Designing a minibinder against translation initiation factor IF-3

The target is bacterial translation initiation factor IF-3.

Target sequence: MRIHRHRQQKPKYNIPIYRINEKITNPEVRVIDDEEKMLGIISTEEALRIAHSKEMDLVEVSPKAEPPVCKILDFGQFKYQKEKEVKKQKAQSKEVDTKGIRLSVRIGDHDFDVRLGQAKGFLERGDKVRVELMLRGREKAHRDVGIEVAQRFVTELQKIYPLRIEQPIAYQMGKIIAIVARS

Starting binder sequence: SEEEREKRIAEELLAVFVAKNLNKAYVLYDDKHHKRYYEFVKERLKTKSPEEIAEEILDFVEELENQ

Co-folded model of the target and the binder:
């Protein structure tokens, strides 16, 4: 898996597979016409005749209903518009990236401020910030010092933006990691 | 019977919902969600008119979608 701990909730934007026209097997259906008028329960044969007289399709939009609900529409146009809508929503979701900012236990004030500026820029674009601090040599025995540096960074960043803490400061495999985003 | 009446009302409300909210119809393709829809309508009919319930269906479906 690409990301093990913090997989976002799965987007629920899928285009269902619809039965259309002659693939509709129920002998009677409840029909909504192209102008959203309720035509009532009619035979599937009659519904097909109406849809085709308008150069449109009969689409089974609620197969679990009793009888199934069908709508008269241009399926090609409908599918295209739904595919476009799904792409837009997925693109918006995918443009939220997590950007890494690396610190060290002995980071100087100048470099600290540079990293803060970088984190500010990421947050302004709507990205999440992953703060990483590698512990090296003797530093591994004193991880509390690294935690203090990471905490200071998050605290200073909070002065710039209200933050949502997605992953609190934690030690993992020689690293101190936190993930934050704008509230 | 009362169960048949409740089912008929649920089906009519579903058709109205689908007509106005075609992009959400897929949420009720799931058997569990469809069963919960019937239960939702049945429960609300104890105290509400079908017209009042119709106004609540979109919120109900969106809640299912986000589970």

Every structure here is predicted, and every binding outcome is computed from those structures rather than measured.

1. What does p.Ala19Trp + p.Tyr38Ala do? Binder Ala19, in helix 1, rests against target Ile32, while Tyr38, in helix 3, only grazes target Lys64 and Glu66. Result: The pair is predicted to be deleterious and is dropped. The binder can no longer be placed reliably. Tryptophan may be too bulky beside Ile32, but neither mutation can be blamed alone.

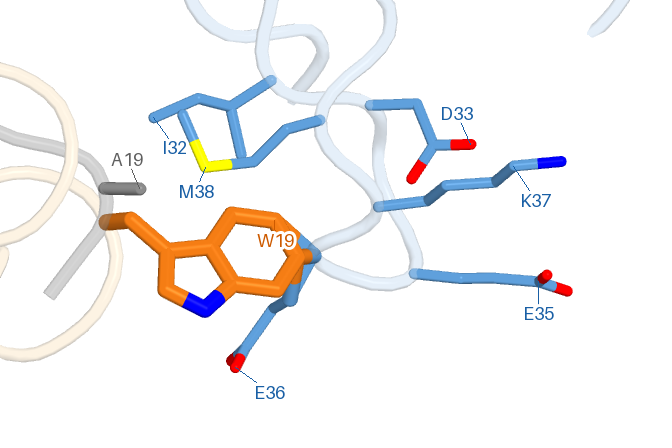
The p.Ala19Trp site near target Ile32 and Met38, with the old side chain gray, the new one orange and target residues blue. The close-ups each come from a single predicted structure, whose polar contacts are dashed; the text follows the consensus of the predictions, so the two can differ.

2. How does p.Glu11Asp fare? Binder Glu11, in helix 1, touches target Ala65 and Glu66, hydrogen bonding to the latter's backbone while lying near its negative charge. Result: The mutation is computed to be favorable and is kept. Asp11 touches only Ala65, so the shorter side chain probably eases repulsion. Binder Tyr29 also gains contact with target Tyr18 and a hydrogen bond to the Glu60 backbone.

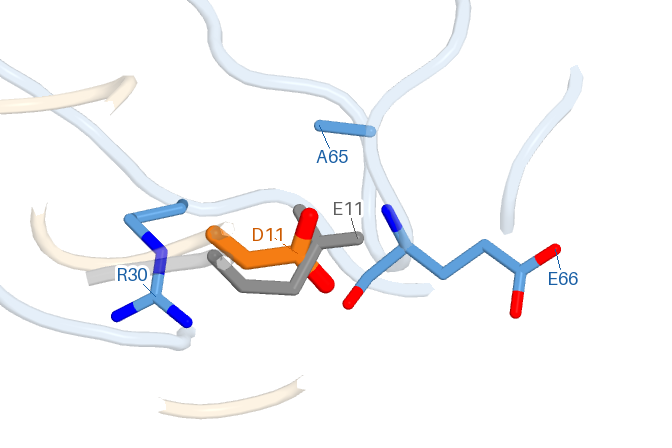
Mutation p.Glu11Asp beside target Arg30, Ala65 and Glu66.

3. What follows from p.Tyr26Lys? Binder Tyr26, in helix 2, lies against target Pro16. Result: The design is predicted to bind worse, so Tyr26 stays. The modelled arrangement is uncertain, but a charged side chain may be a poor partner for this nonpolar surface.

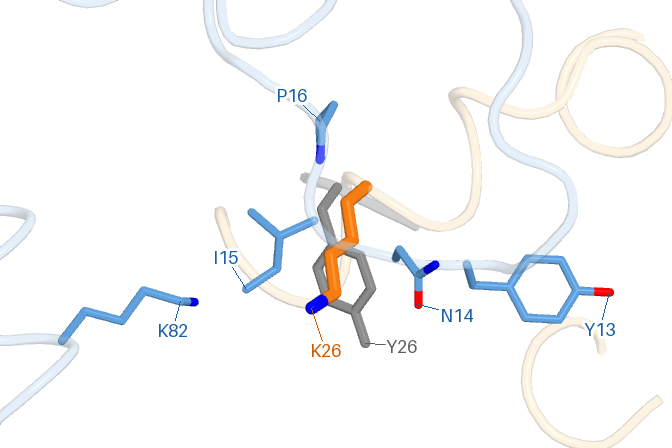
Mutation p.Tyr26Lys with target Tyr13, Pro16 and Lys82.

4. What about p.Tyr26Pro, which replaces the same ring next to target Pro16? Result: The predicted effect is negative, and the mutation is set aside. There is no dependable model of its contacts. Proline lacks a backbone amide hydrogen and may disturb helix 2.

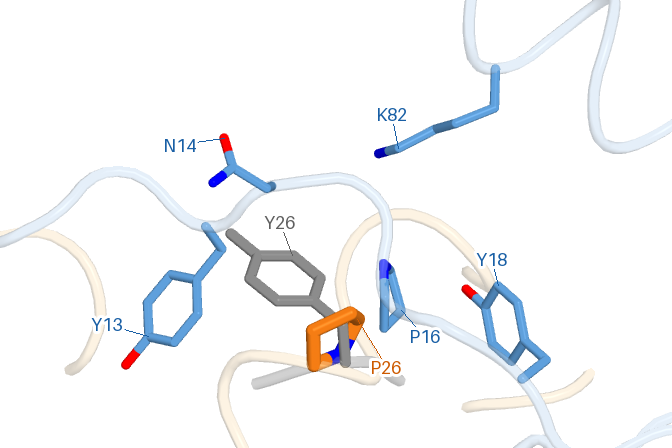
Mutation p.Tyr26Pro with target Pro16, Tyr18 and Lys82.

5. What happens with p.Asp31Arg? Binder Asp31, in helix 3, forms a salt bridge with target Lys64. Result: This step is computed to be strongly unfavorable, so Asp31 remains. The binder's placement becomes unclear, plausibly because an attractive charge pair turns into two neighboring positive charges.

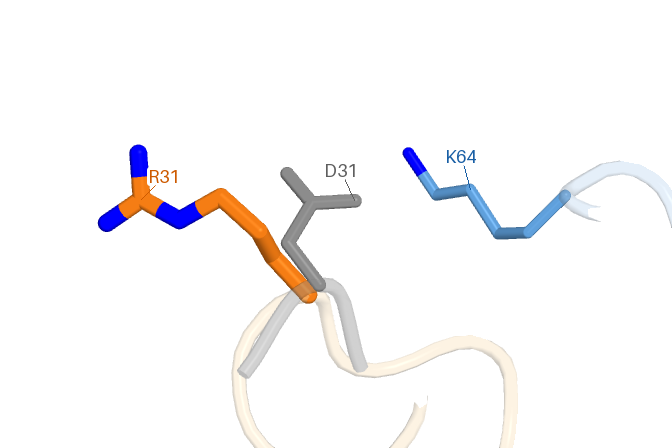
Mutation p.Asp31Arg beside target Lys64.

6. How does p.His34Phe compare? Binder His34, in helix 3, leans on target Lys64. Result: The design is predicted to bind far better and becomes the best design so far. Phe34 contacts both Lys64 and Ala65 in this target loop. A nonpolar ring probably suits the lysine's hydrocarbon stem and the alanine's methyl group better than polar histidine does.

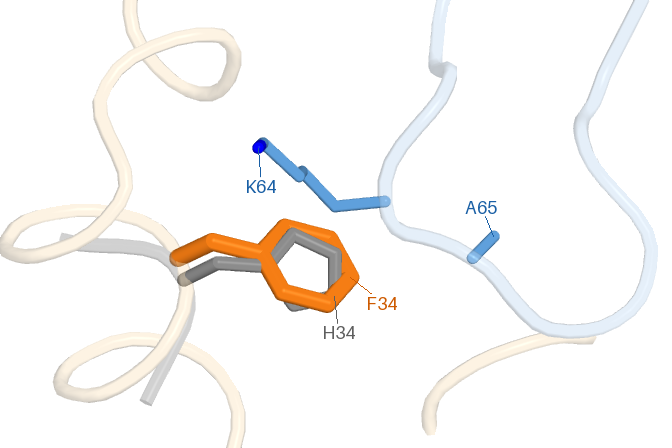
Mutation p.His34Phe beside target Lys64 and Ala65.

7. What is the effect of p.Tyr29Asn? Binder Tyr29, in helix 2, touches target Pro16, Tyr18, Val61 and Pro63 and hydrogen bonds to the Glu60 backbone. Result: The mutation is predicted to be beneficial and is carried forward. Asn29 keeps the Pro63 contact and bonds to the Val61 backbone. The contacts alone do not explain the gain, though this strand edge may prefer a hydrogen bond donor without a rigid ring.

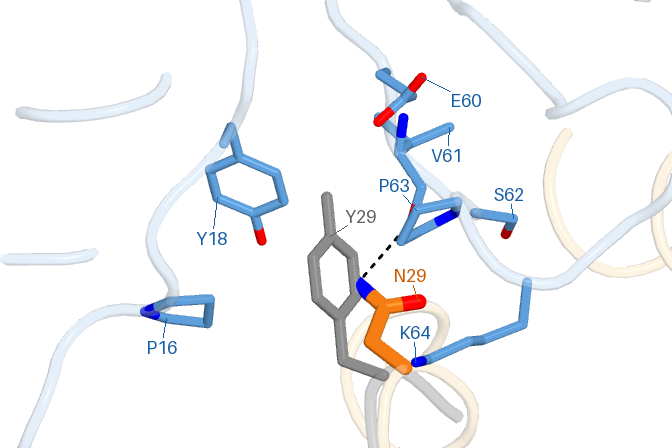
Mutation p.Tyr29Asn among target Pro16, Tyr18, Glu60, Val61 and Pro63.

8. What does p.Leu22Pro do? Binder Leu22, in helix 2, nestles among target Val61, Lys71 and Phe78. Result: The predicted effect is strongly negative, and Leu22 stays. Pro22 retains Lys71 and Phe78 but loses Val61, while binder Tyr26 picks up target Lys82. Proline likely fills the hydrophobic site less well and may strain the helix.

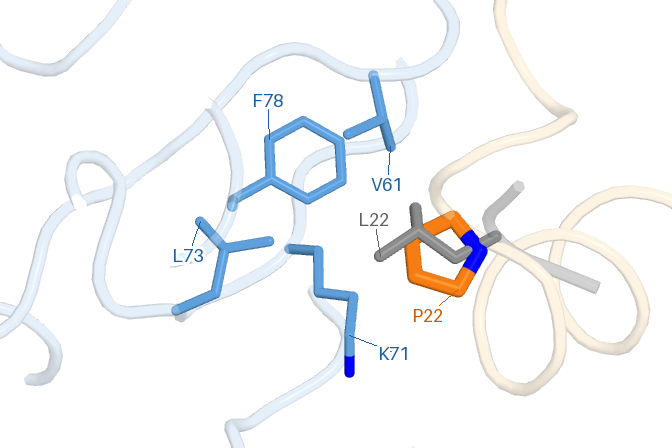
Mutation p.Leu22Pro among target Val61, Lys71, Leu73 and Phe78.

9. How does p.Val18Tyr fare? Binder Val18, in helix 1, sits against target Ile32. Result: The design is predicted to bind far worse and is discarded. No trustworthy binding arrangement emerges, perhaps because tyrosine is too large for the space against the target's strands.

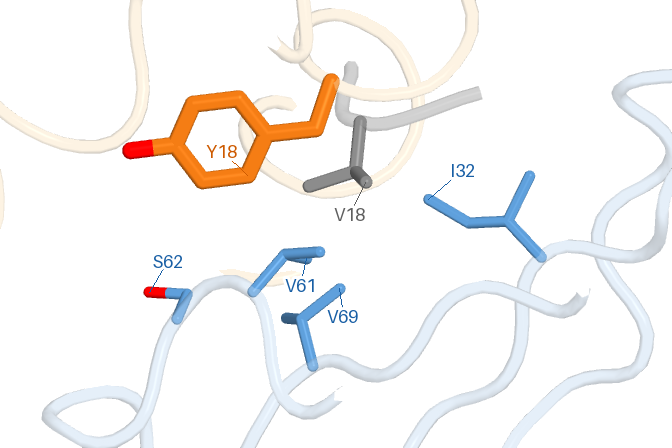
Mutation p.Val18Tyr among target Ile32, Val61, Ser62 and Val69.

10. What if p.Val18Ser replaces that same neighbor of target Ile32? Result: It is computed to be highly unfavorable, so Val18 remains. Ser18 leaves Ile32, touches target Val61 and hydrogen bonds to Ser62. Binder Leu14 also reaches target Ser62, and binder Leu22 reaches target Tyr18 and Leu73. These additions apparently cannot replace a snug nonpolar fit; both substitutions suggest that position 18 needs a compact hydrophobic side chain.

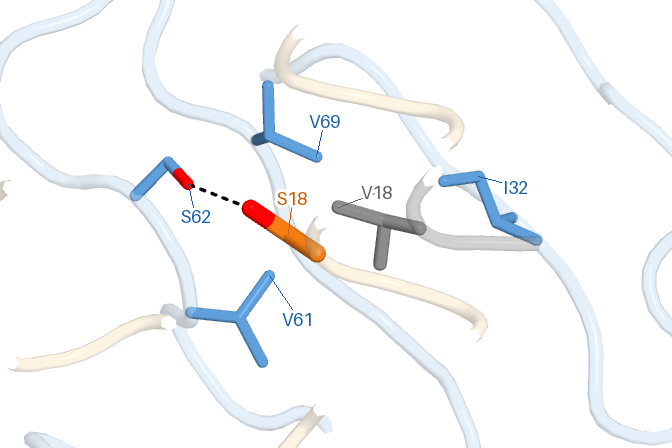
Mutation p.Val18Ser among target Ile32, Val61, Ser62 and Val69.

11. What comes of p.Tyr26Leu + p.Asn29Arg? In helix 2, binder Tyr26 touches target Pro16, while binder Asn29 touches target Pro63 and bonds to the Val61 backbone. Result: The predicted effect is positive, and both mutations enter the best design so far. Leu26 meets target Val61 and Phe78. Arg29 hydrogen bonds to the target backbone at Ile17, Glu60 and Val61 and lies along Tyr18, Val61 and Pro63. Binder Leu14, Val18 and Asn23 gain contacts with target Ser62, Val69 and Lys82, respectively. Hydrophobic packing and backbone bonding may both contribute, but this step cannot separate them.

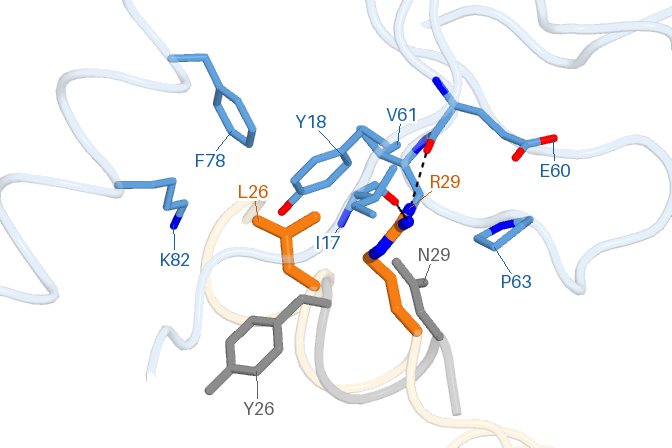
Mutations p.Tyr26Leu + p.Asn29Arg with target Ile17, Tyr18, Glu60, Val61, Pro63 and Phe78.

12. What happens with p.Arg29Phe? Binder Arg29 bonds to the target backbone at Ile17, Glu60 and Val61 and touches Tyr18 and Pro63. Result: The mutation is predicted to be strongly deleterious, so Arg29 stays. Phe29 contacts target Pro16, Tyr18, Val61 and Pro63, but its ring cannot make those hydrogen bonds. Binder Leu26 gains target Tyr18, while binder Leu14, Val18 and Leu22 lose some packing. Together with step 7, this suggests that backbone bonding matters more here than aromatic coverage.

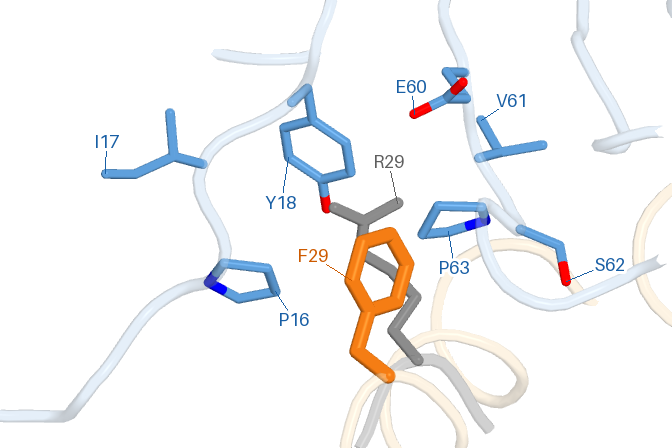
Mutation p.Arg29Phe among target Pro16, Ile17, Tyr18, Glu60, Val61 and Pro63.

13. How does p.Leu26Lys compare? Binder Leu26 rests on target Val61 and Phe78. Result: Binding is predicted to be much worse, and Leu26 is retained. Lys26 touches target Pro16 instead, and binder Arg29 trades its packing against Val61 for Pro16. As in step 3, a charge seems ill suited to this nonpolar region.

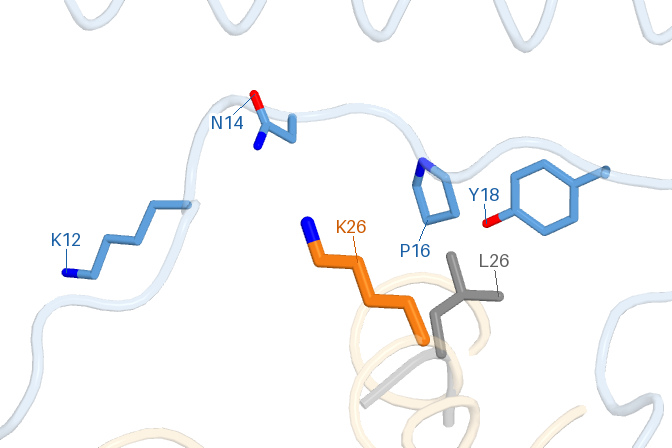
Mutation p.Leu26Lys near target Pro16 and Tyr18, with the old binder superimposed on the new pose.

14. What is the effect of p.Asn23Ser? Binder Asn23, in helix 2, hydrogen bonds to target Lys82. Result: The mutation is predicted to be neutral and is not adopted. Ser23 only brushes target Lys82 and Glu85. The lost bond probably contributes little, as is common when water can satisfy both partners.

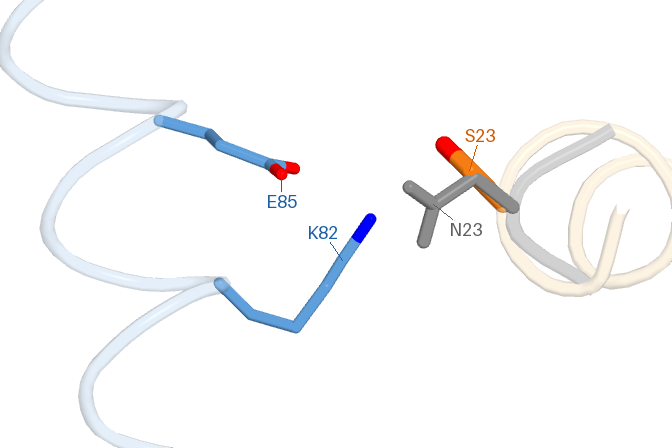
Mutation p.Asn23Ser beside target Lys82 and Glu85.

15. What does p.Ala19Ile do? Binder Ala19, in helix 1, contacts target Ile32. Result: Predicted binding is about the same, so Ala19 stays. Ile19 keeps Ile32 and adds target Met38, but binder Val18 loses target Val69. The gain and the loss may cancel.

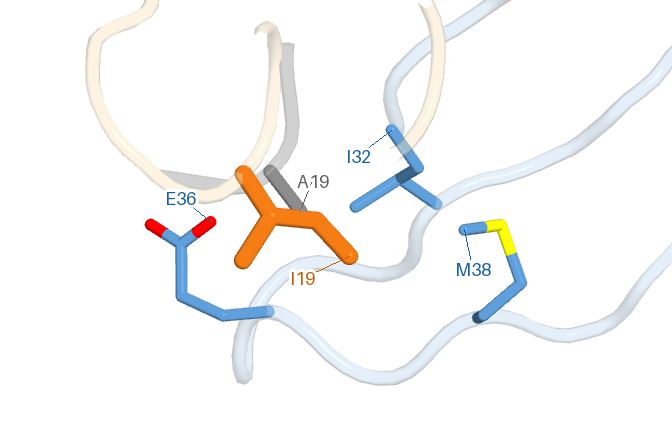
Mutation p.Ala19Ile beside target Ile32, Glu36 and Met38.

The best design overall comes from step 11. It carries p.Glu11Asp + p.Tyr26Leu + p.Tyr29Arg + p.His34Phe and is predicted to bind far better than the start, with a confidently modelled interface.

Final binder sequence: SEEEREKRIADELLAVFVAKNLNKALVLRDDKHFKRYYEFVKERLKTKSPEEIAEEILDFVEELENQ

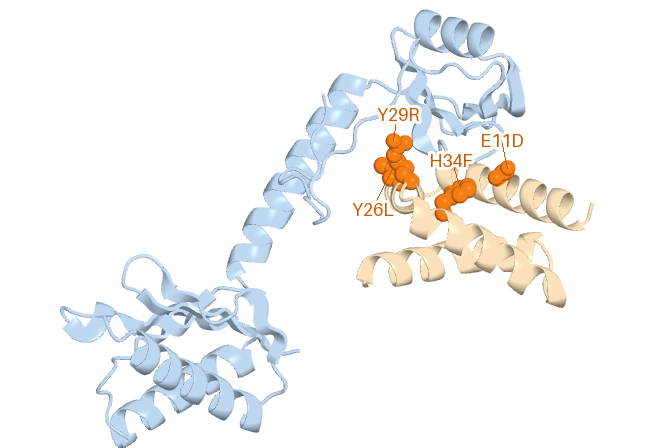
The whole final complex, with the target pale blue, the binder pale orange and side chains that differ from the start as orange spheres.

The predictions favor a hydrophobic center: compact Val18 against target Ile32, Val61 and Val69, and binder Leu22 and Leu26 against target Val61 and Phe78. Beside it, binder position 29 does best with a nonaromatic hydrogen bond donor, such as arginine reaching the target backbone at Ile17, Glu60 and Val61. Along the target loop from Lys64 to Glu66, the favored binder residues are a nonpolar ring at 34, an acid at 31 to pair with Lys64, and the shorter aspartate at 11, which in the final model bonds to the Glu66 backbone. Binder positions 19 and 23 tolerate isoleucine and serine, respectively. The predictions argue against proline at binder positions 22 and 26, lysine at 26, phenylalanine at 29, a positive charge at 31, and a bulky or polar side chain at 18.